User: The target is the Tyr recombinase domain of Pseudomonas aeruginosa XerC.

Target sequence: KLPRTLDADRALQLLDGAVEDDFIARRDQALLELFYSSGLRLSELVGLDLEWLDLKEGLVRVRGKGNKVRELPVGKAARQALEAWLPLRAQAAPEDGAVFIGRGGKRLTPRAIQLRVRQAGVRELGQHLHPHMLRHSFASHLLESSGDLRAVQELLGHADIATTQIYTHLDFQHLASVYD

Starting minibinder: SERERRLKEEILREYSRLFEEAYRRAERLIARLDLDDPEDADRERRIRDRYYDEADQATVEEIRRKMQ

Here is the predicted structure of the unmutated complex.
């Protein structure tokens, strides 16, 4: 039976293992943490460039459907994972601003990321995993713990909503504290 | 409040139901594809995006309706 949602224990099982201090391990941990922390779509993570990532403020900007930009929080664990990853990324002579690259410096394809997520799911959970399960799990946990239905609505909503206006109404403490 | 808790539980159940249905529909179409073929891998991505976006939008509308 394929699970539809990761509960908190399975999310910890996926994310809380020891991480080797090497290129692939740090990259994969960062992308998994970011999927789970911010509820990104696969295409948004693929298209994510460094200029859209603000680790000091704990924010990420993504271009969604309709070329609309939205701003999402980056959770504490995801910030830490990205901080461990970015120095290794820099050593690989990246070809462009992509946050997630292969050893040759090229932006990871959607397929490559899907395979890494699937492999992590099989390895850590004994089940198939794809990026939409991580997004669904984040939204479900936010709905369950924060009680802020507007925040879930905005997370799931269409790209036509102005990102700045959305996050003026969101309680960033609710989103950031859900995992404490 | 108890009313808010019940409302959240209803929305969570519906979101999970819609997500499961989107998953099943996507899997039926993806089963025909050779995911080692780059064109079919891209087709898988578009299929999943479409059905999961539909589930997300139905959930957004459900939340809007219940918040009235």
């Amino acid at each position: 039976k394929l699970p539809r949602t990761l509960d908190a224990d399975r999310a910890l099982q996926l994310l809380d293992g020891a991480v080797e201090d090497d290129f692939i391990a740090r990259r994969d941990q960062a992308l998994l943490e970011l999927f789970y922390s911010s509820g990104l779509r696969l295409s948004e993570l693929v298209g994510l460039d460094l200029e859209w990532l603000d680790l000091k403020e704990g924010l990420v900007r993504v271009r969604g459907k309709g070329n609309k930009v939205r701003e999402l929080p980056v959770g504490k664990a995801a910030r830490q994972a990205l901080e461990a990853w970015l120095p290794l990324r820099a050593q690989a002579a990246p070809e462009d601003g992509a946050v997630f690259i292969g050893r040759g410096g090229k932006r990871l394809t959607p397929r490559a990321i899907q395979l890494r997520v699937r492999q992590a799911g099989v390895r850590e959970l004994g089940q198939h995993l794809h990026p939409h399960m991580l997004r669904h799990s984040f939204a479900s946990h936010l709905l369950e713990s924060s009680g802020d239905l507007r925040a879930v609505q905005e997370l799931l909503g269409h790209a036509d909503i102005a990102t700045t206006q959305i996050y003026t109404h969101l309680d960033f403490q609710h989103l950031a504290s859900v995992y404490d | 409040s108890e009313r808010e808790r019940r409302l959240k539980e209803e929305i969570l159940r519906e979101y999970s139901r819609l997500f499961e249905e989107a998953y099943r529909r996507a899997e039926r179409l993806i089963a025909r594809l050779d995911l080692d073929d780059p064109e079919d891998a891209d087709r898988e991505r578009r299929i999943r995006d479409r059905y999961y976006d539909e589930a997300d939008q139905a959930t957004v509308e459900e939340i809007r309706r219940k918040m009235q």

All structures and outcomes here are computed predictions, untested by experiment.

What does Tyr15Met/Glu44Leu do to the binder?

Expert: The design is predicted to bind far worse, so the starting sequence remains the reference. Binder Tyr15 originally hydrogen-bonds to target His136 and lies against Ala139 and Leu156, while binder Glu44 forms a salt bridge with target Arg111. Neither replacement can make those polar bonds, but the variant cannot be placed reliably, and the two effects cannot be separated.

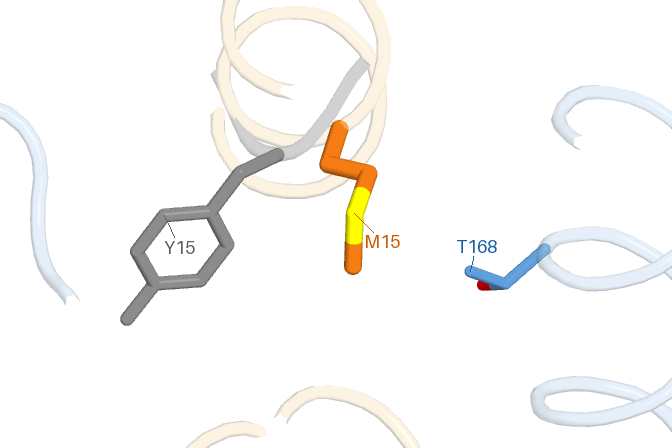
Tyr15Met near target Thr168, with the old binder overlaid on the new pose, the old side chain gray, the new one orange and target residues blue. Throughout, dashed lines are the polar contacts of just the one model drawn; the text counts only contacts that most of the models share.

User: What about Phe19Tyr?

Expert: It ranks about level, and Phe19 stays. On the binder's first helix, phenylalanine touches target His132, Met133 and His136, whereas tyrosine keeps only His136. Contacts elsewhere come and go, perhaps balancing out.

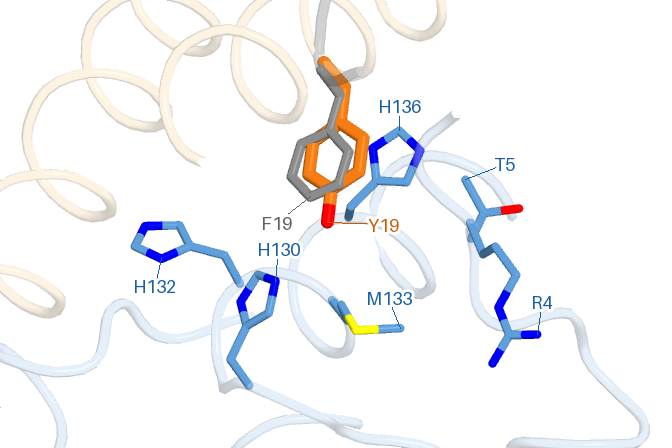
Phe19Tyr with target His132, Met133 and His136.

User: How does Lys8Arg fare?

Expert: The modelled interface improves slightly, making this the reference. The side chain shifts from target Leu143 to Gly147 in the adjoining loop, and binder Leu12 gains contact with target Glu144. Arginine keeps the positive charge, and its longer reach may help.

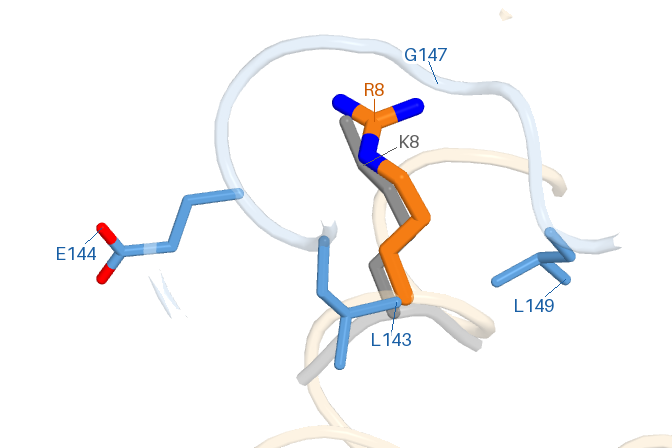
Lys8Arg with target Leu143, Glu144, Gly147 and Leu149.

User: And Thr59Ser, on the second helix?

Expert: This is expected to reduce affinity and is dropped. Threonine rests against target Leu156, which serine, lacking the methyl group, only grazes. That lost hydrophobic contact is a plausible cause, although binder Tyr15 also loses its hydrogen bond to target His136.

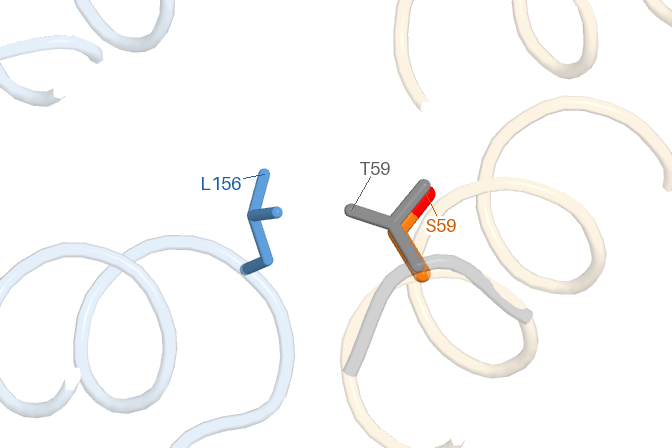
Thr59Ser with target Leu156.

User: What happens with Arg8Phe/Ile11Ala?

Expert: The pair ranks far lower and is discarded. In the reference, binder Arg8 meets target Gly147, and binder Ile11 sits against target Leu143 and Leu149. No dependable pose emerges for the variant. Alanine may be too small to cover those leucines, but the phenylalanine could also be responsible.

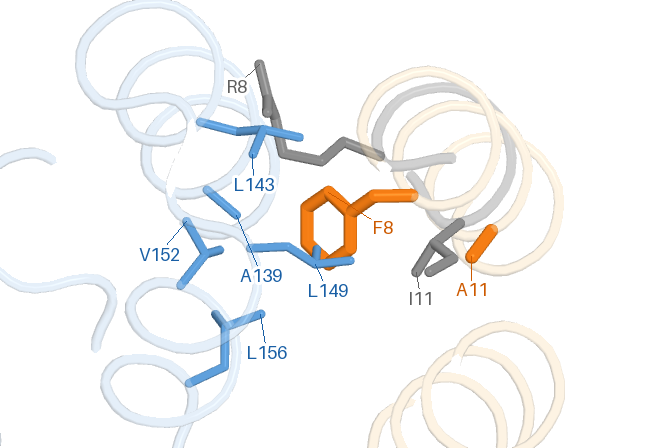
Arg8Phe/Ile11Ala with target Leu143 and Leu149, the old binder overlaid on the new pose.

User: What does Val60Trp do?

Expert: The modelled interaction gets weaker, so valine stays. Tryptophan retains valine's contacts with target Gln153 and Leu156, reaches Leu143 and Val152, and hydrogen-bonds to His158. However, binder Arg8 and Ile11 lose target Gly147 and Leu149, respectively, and binder Tyr15 loses its hydrogen bond. The bulky ring seems to gain contacts at the first helix's expense.

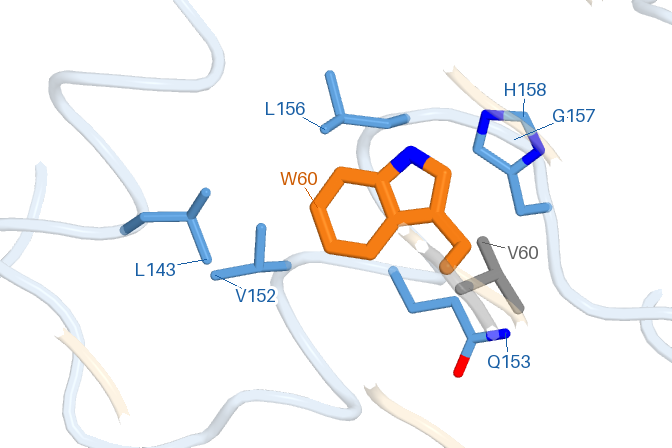
Val60Trp with target Leu143, Val152, Gln153, Leu156 and His158.

User: How does the round with Arg25Glu/Arg45Ile go?

Expert: The design is predicted to bind better and becomes the reference. Binder position 25 has no lasting target contact with either residue. At 45, isoleucine keeps target Leu42 and Pro110 and exchanges Gln114 for Arg111. A hydrophobic side chain may suit this patch while removing positive charge near that arginine, though neither substitution is tested alone.

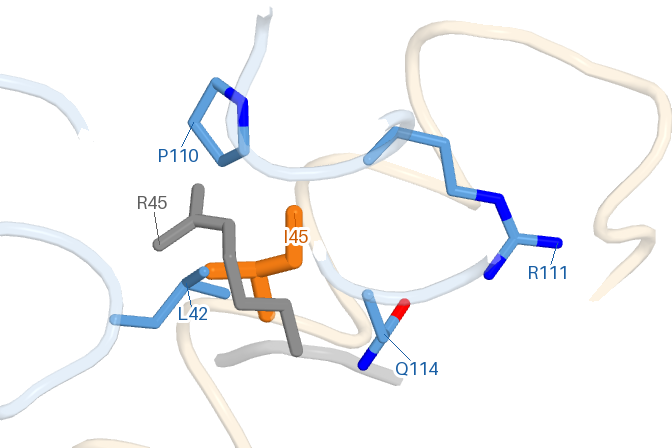
Arg45Ile with target Leu42, Pro110, Arg111 and Gln114.

User: And Tyr23Gln/Asp53Asn?

Expert: The modelled interface improves, and both carry forward. Binder Tyr23 simply leans on target Pro3, whereas glutamine also hydrogen-bonds to its backbone. Binder Glu27 gains contact with target Leu2, and binder Tyr52 bonds to target His130. Meanwhile, Asp53Asn gives up a salt bridge to target Arg41. The gains apparently outweigh that loss, but the credit belongs to the pair.

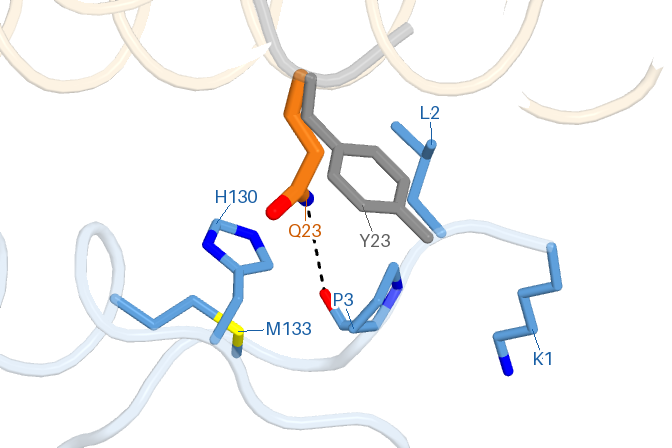
Tyr23Gln with target Leu2, Pro3, His130 and Met133.

User: What comes of Ile11Val/Glu20Arg?

Expert: It ranks slightly higher and takes over as the reference. Valine touches target Leu143 and Leu149, as isoleucine does, and binder position 20 makes no persistent contact before or after. Binder Leu7 loses target Leu149. These contacts do not explain the gain.

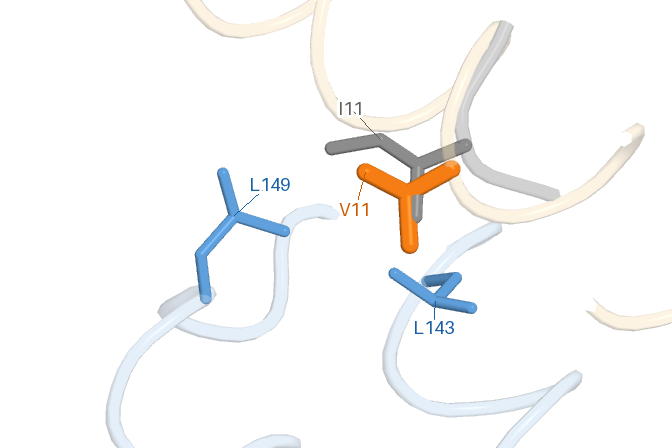
Ile11Val with target Leu143 and Leu149.

User: What about Phe19Tyr/Val60Glu?

Expert: Predicted binding is essentially unchanged, and the reference stands. Tyrosine loses target His132 but keeps Thr5, Met133 and His136. Glutamate gives up valine's contact with target Leu156, instead hydrogen-bonding to Gln153 and touching Gly157. Polar gains may offset the lost packing.

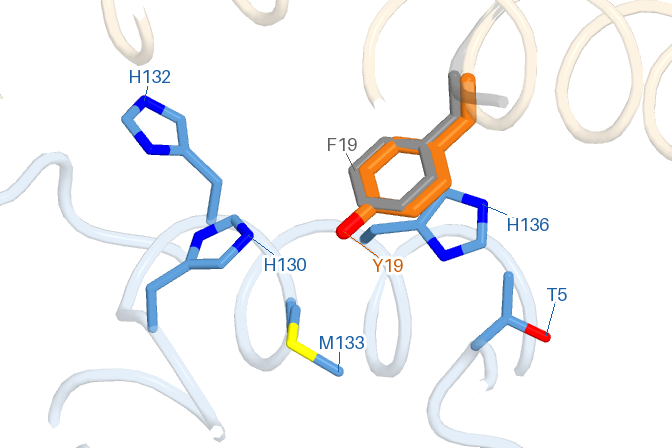
Phe19Tyr with target Thr5, His132, Met133 and His136.

User: How does Gln23Ile/Arg48Tyr compare?

Expert: The modelled interface deteriorates sharply, so neither is kept. In the reference, binder Gln23 bonds to the backbone of target Pro3, and binder Arg48 bonds to target His130, despite sitting near the target's like-charged Arg118. Isoleucine's side chain cannot hydrogen-bond, but without a trustworthy pose the cause remains uncertain.

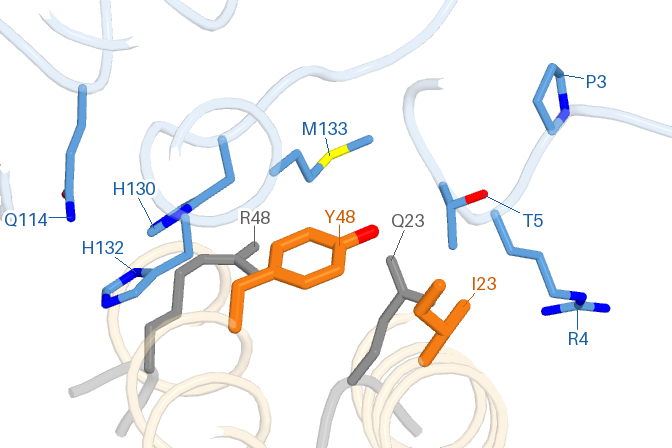
Gln23Ile/Arg48Tyr with target Pro3, Gln114 and His130.

User: And Glu44His/Arg64Asn?

Expert: These are expected to reduce affinity greatly and are rejected. Binder Glu44 forms salt bridges with target Arg111 and Arg118, which histidine replaces with a hydrogen bond to Gln114. Binder Asn64 bonds to target Gln153 and His158, where arginine only brushes Gln153. Farther away, binder Gln23 loses its bond to target Pro3. Removing negative charge beside the target arginines may contribute.

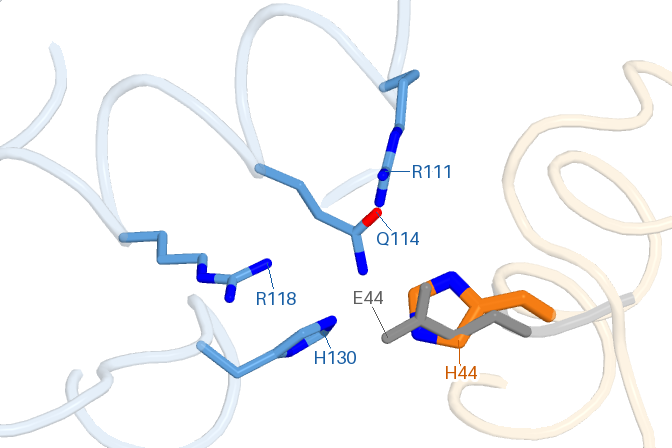
Glu44His with target Arg111, Gln114 and Arg118.

User: What does Glu44Asp/Met67Glu give?

Expert: The ranking hardly moves, and the reference is retained. Aspartate also trades the salt bridges for a bond to target Gln114, so their loss alone probably does not explain the previous round. Keeping a negative charge nearby may be enough. Binder Met67 lies against target Leu149 and Arg150, while glutamate only skims Leu149 and Gln153.

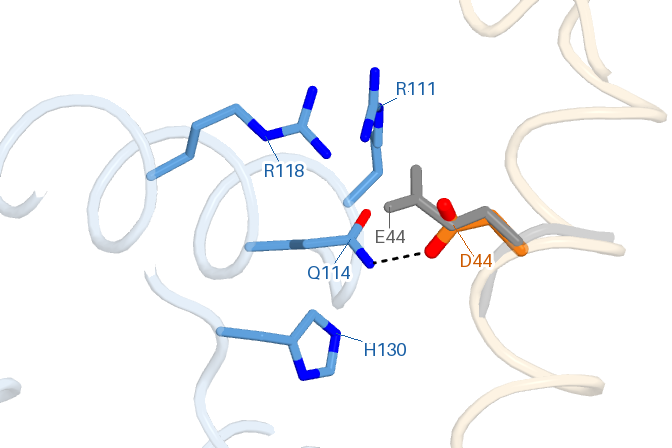
Glu44Asp with target Arg111, Gln114 and Arg118.

User: What happens with Arg8Leu/Gln23Phe?

Expert: The modelled interaction gets much weaker, and the pair is dropped. In the reference, binder Arg8 and Gln23 hydrogen-bond to the backbones of target Leu143 and Pro3, respectively. Their hydrophobic replacements still touch those residues but lose the bonds. This suggests that packing cannot stand in for polar anchoring at one or both sites.

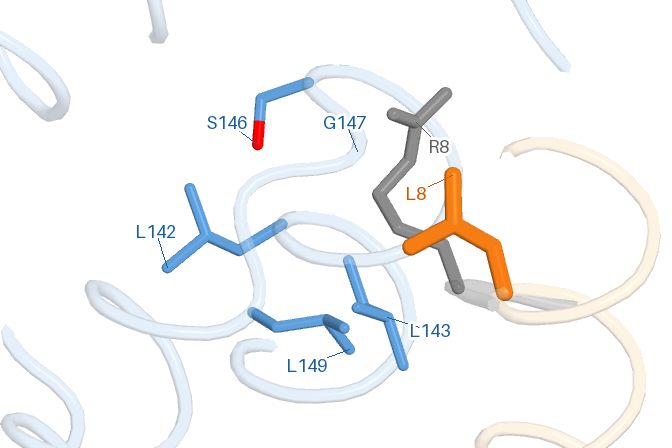
Arg8Leu with target Leu143, Ser146, Gly147 and Leu149.

User: Which design ranks highest overall?

Expert: The one carrying Lys8Arg/Ile11Val/Glu20Arg/Tyr23Gln/Arg25Glu/Arg45Ile/Asp53Asn. It is predicted to bind far better than the start, with a confidently modelled interface.

Its sequence: SERERRLREEVLREYSRLFREAQREAERLIARLDLDDPEDADREIRIRDRYYNEADQATVEEIRRKMQ

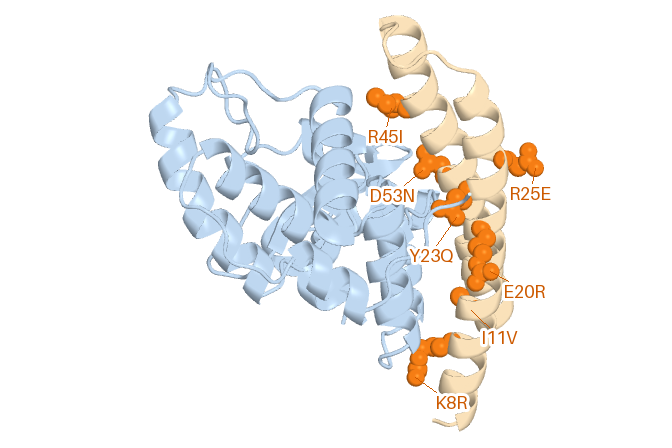
The final complex, with the target pale blue, the binder pale orange and side chains that differ from the start as orange spheres.

User: What does this target want from a binder?

Expert: The predictions favor hydrophobic coverage of target Leu143, Leu149 and Leu156, supplied by binder Val11, Leu12, Tyr15, Thr59, Val60 and Ile63. Branched side chains of moderate size suit binder positions 11, 59 and 60. The binder's aromatic Tyr15, Phe19 and Tyr52 cover target His130, His132 and His136, while binder Ile45 meets target Leu42 and Pro110.

Around that surface, they favor side chains that can hydrogen-bond to the target backbone, as binder Arg8 and Gln23 do, and an acidic residue at binder position 44, facing target Arg111 and Arg118. Binder Asp56 also pairs with target Arg135, though it is never varied.

The clearest things to avoid in the binder are trimming Thr59 to serine and enlarging Val60 to tryptophan. Paired substitutions argue, less directly, against hydrophobic replacements for Arg8 or Gln23, alanine at 11, methionine at 15, tyrosine at 48 and an uncharged residue at 44.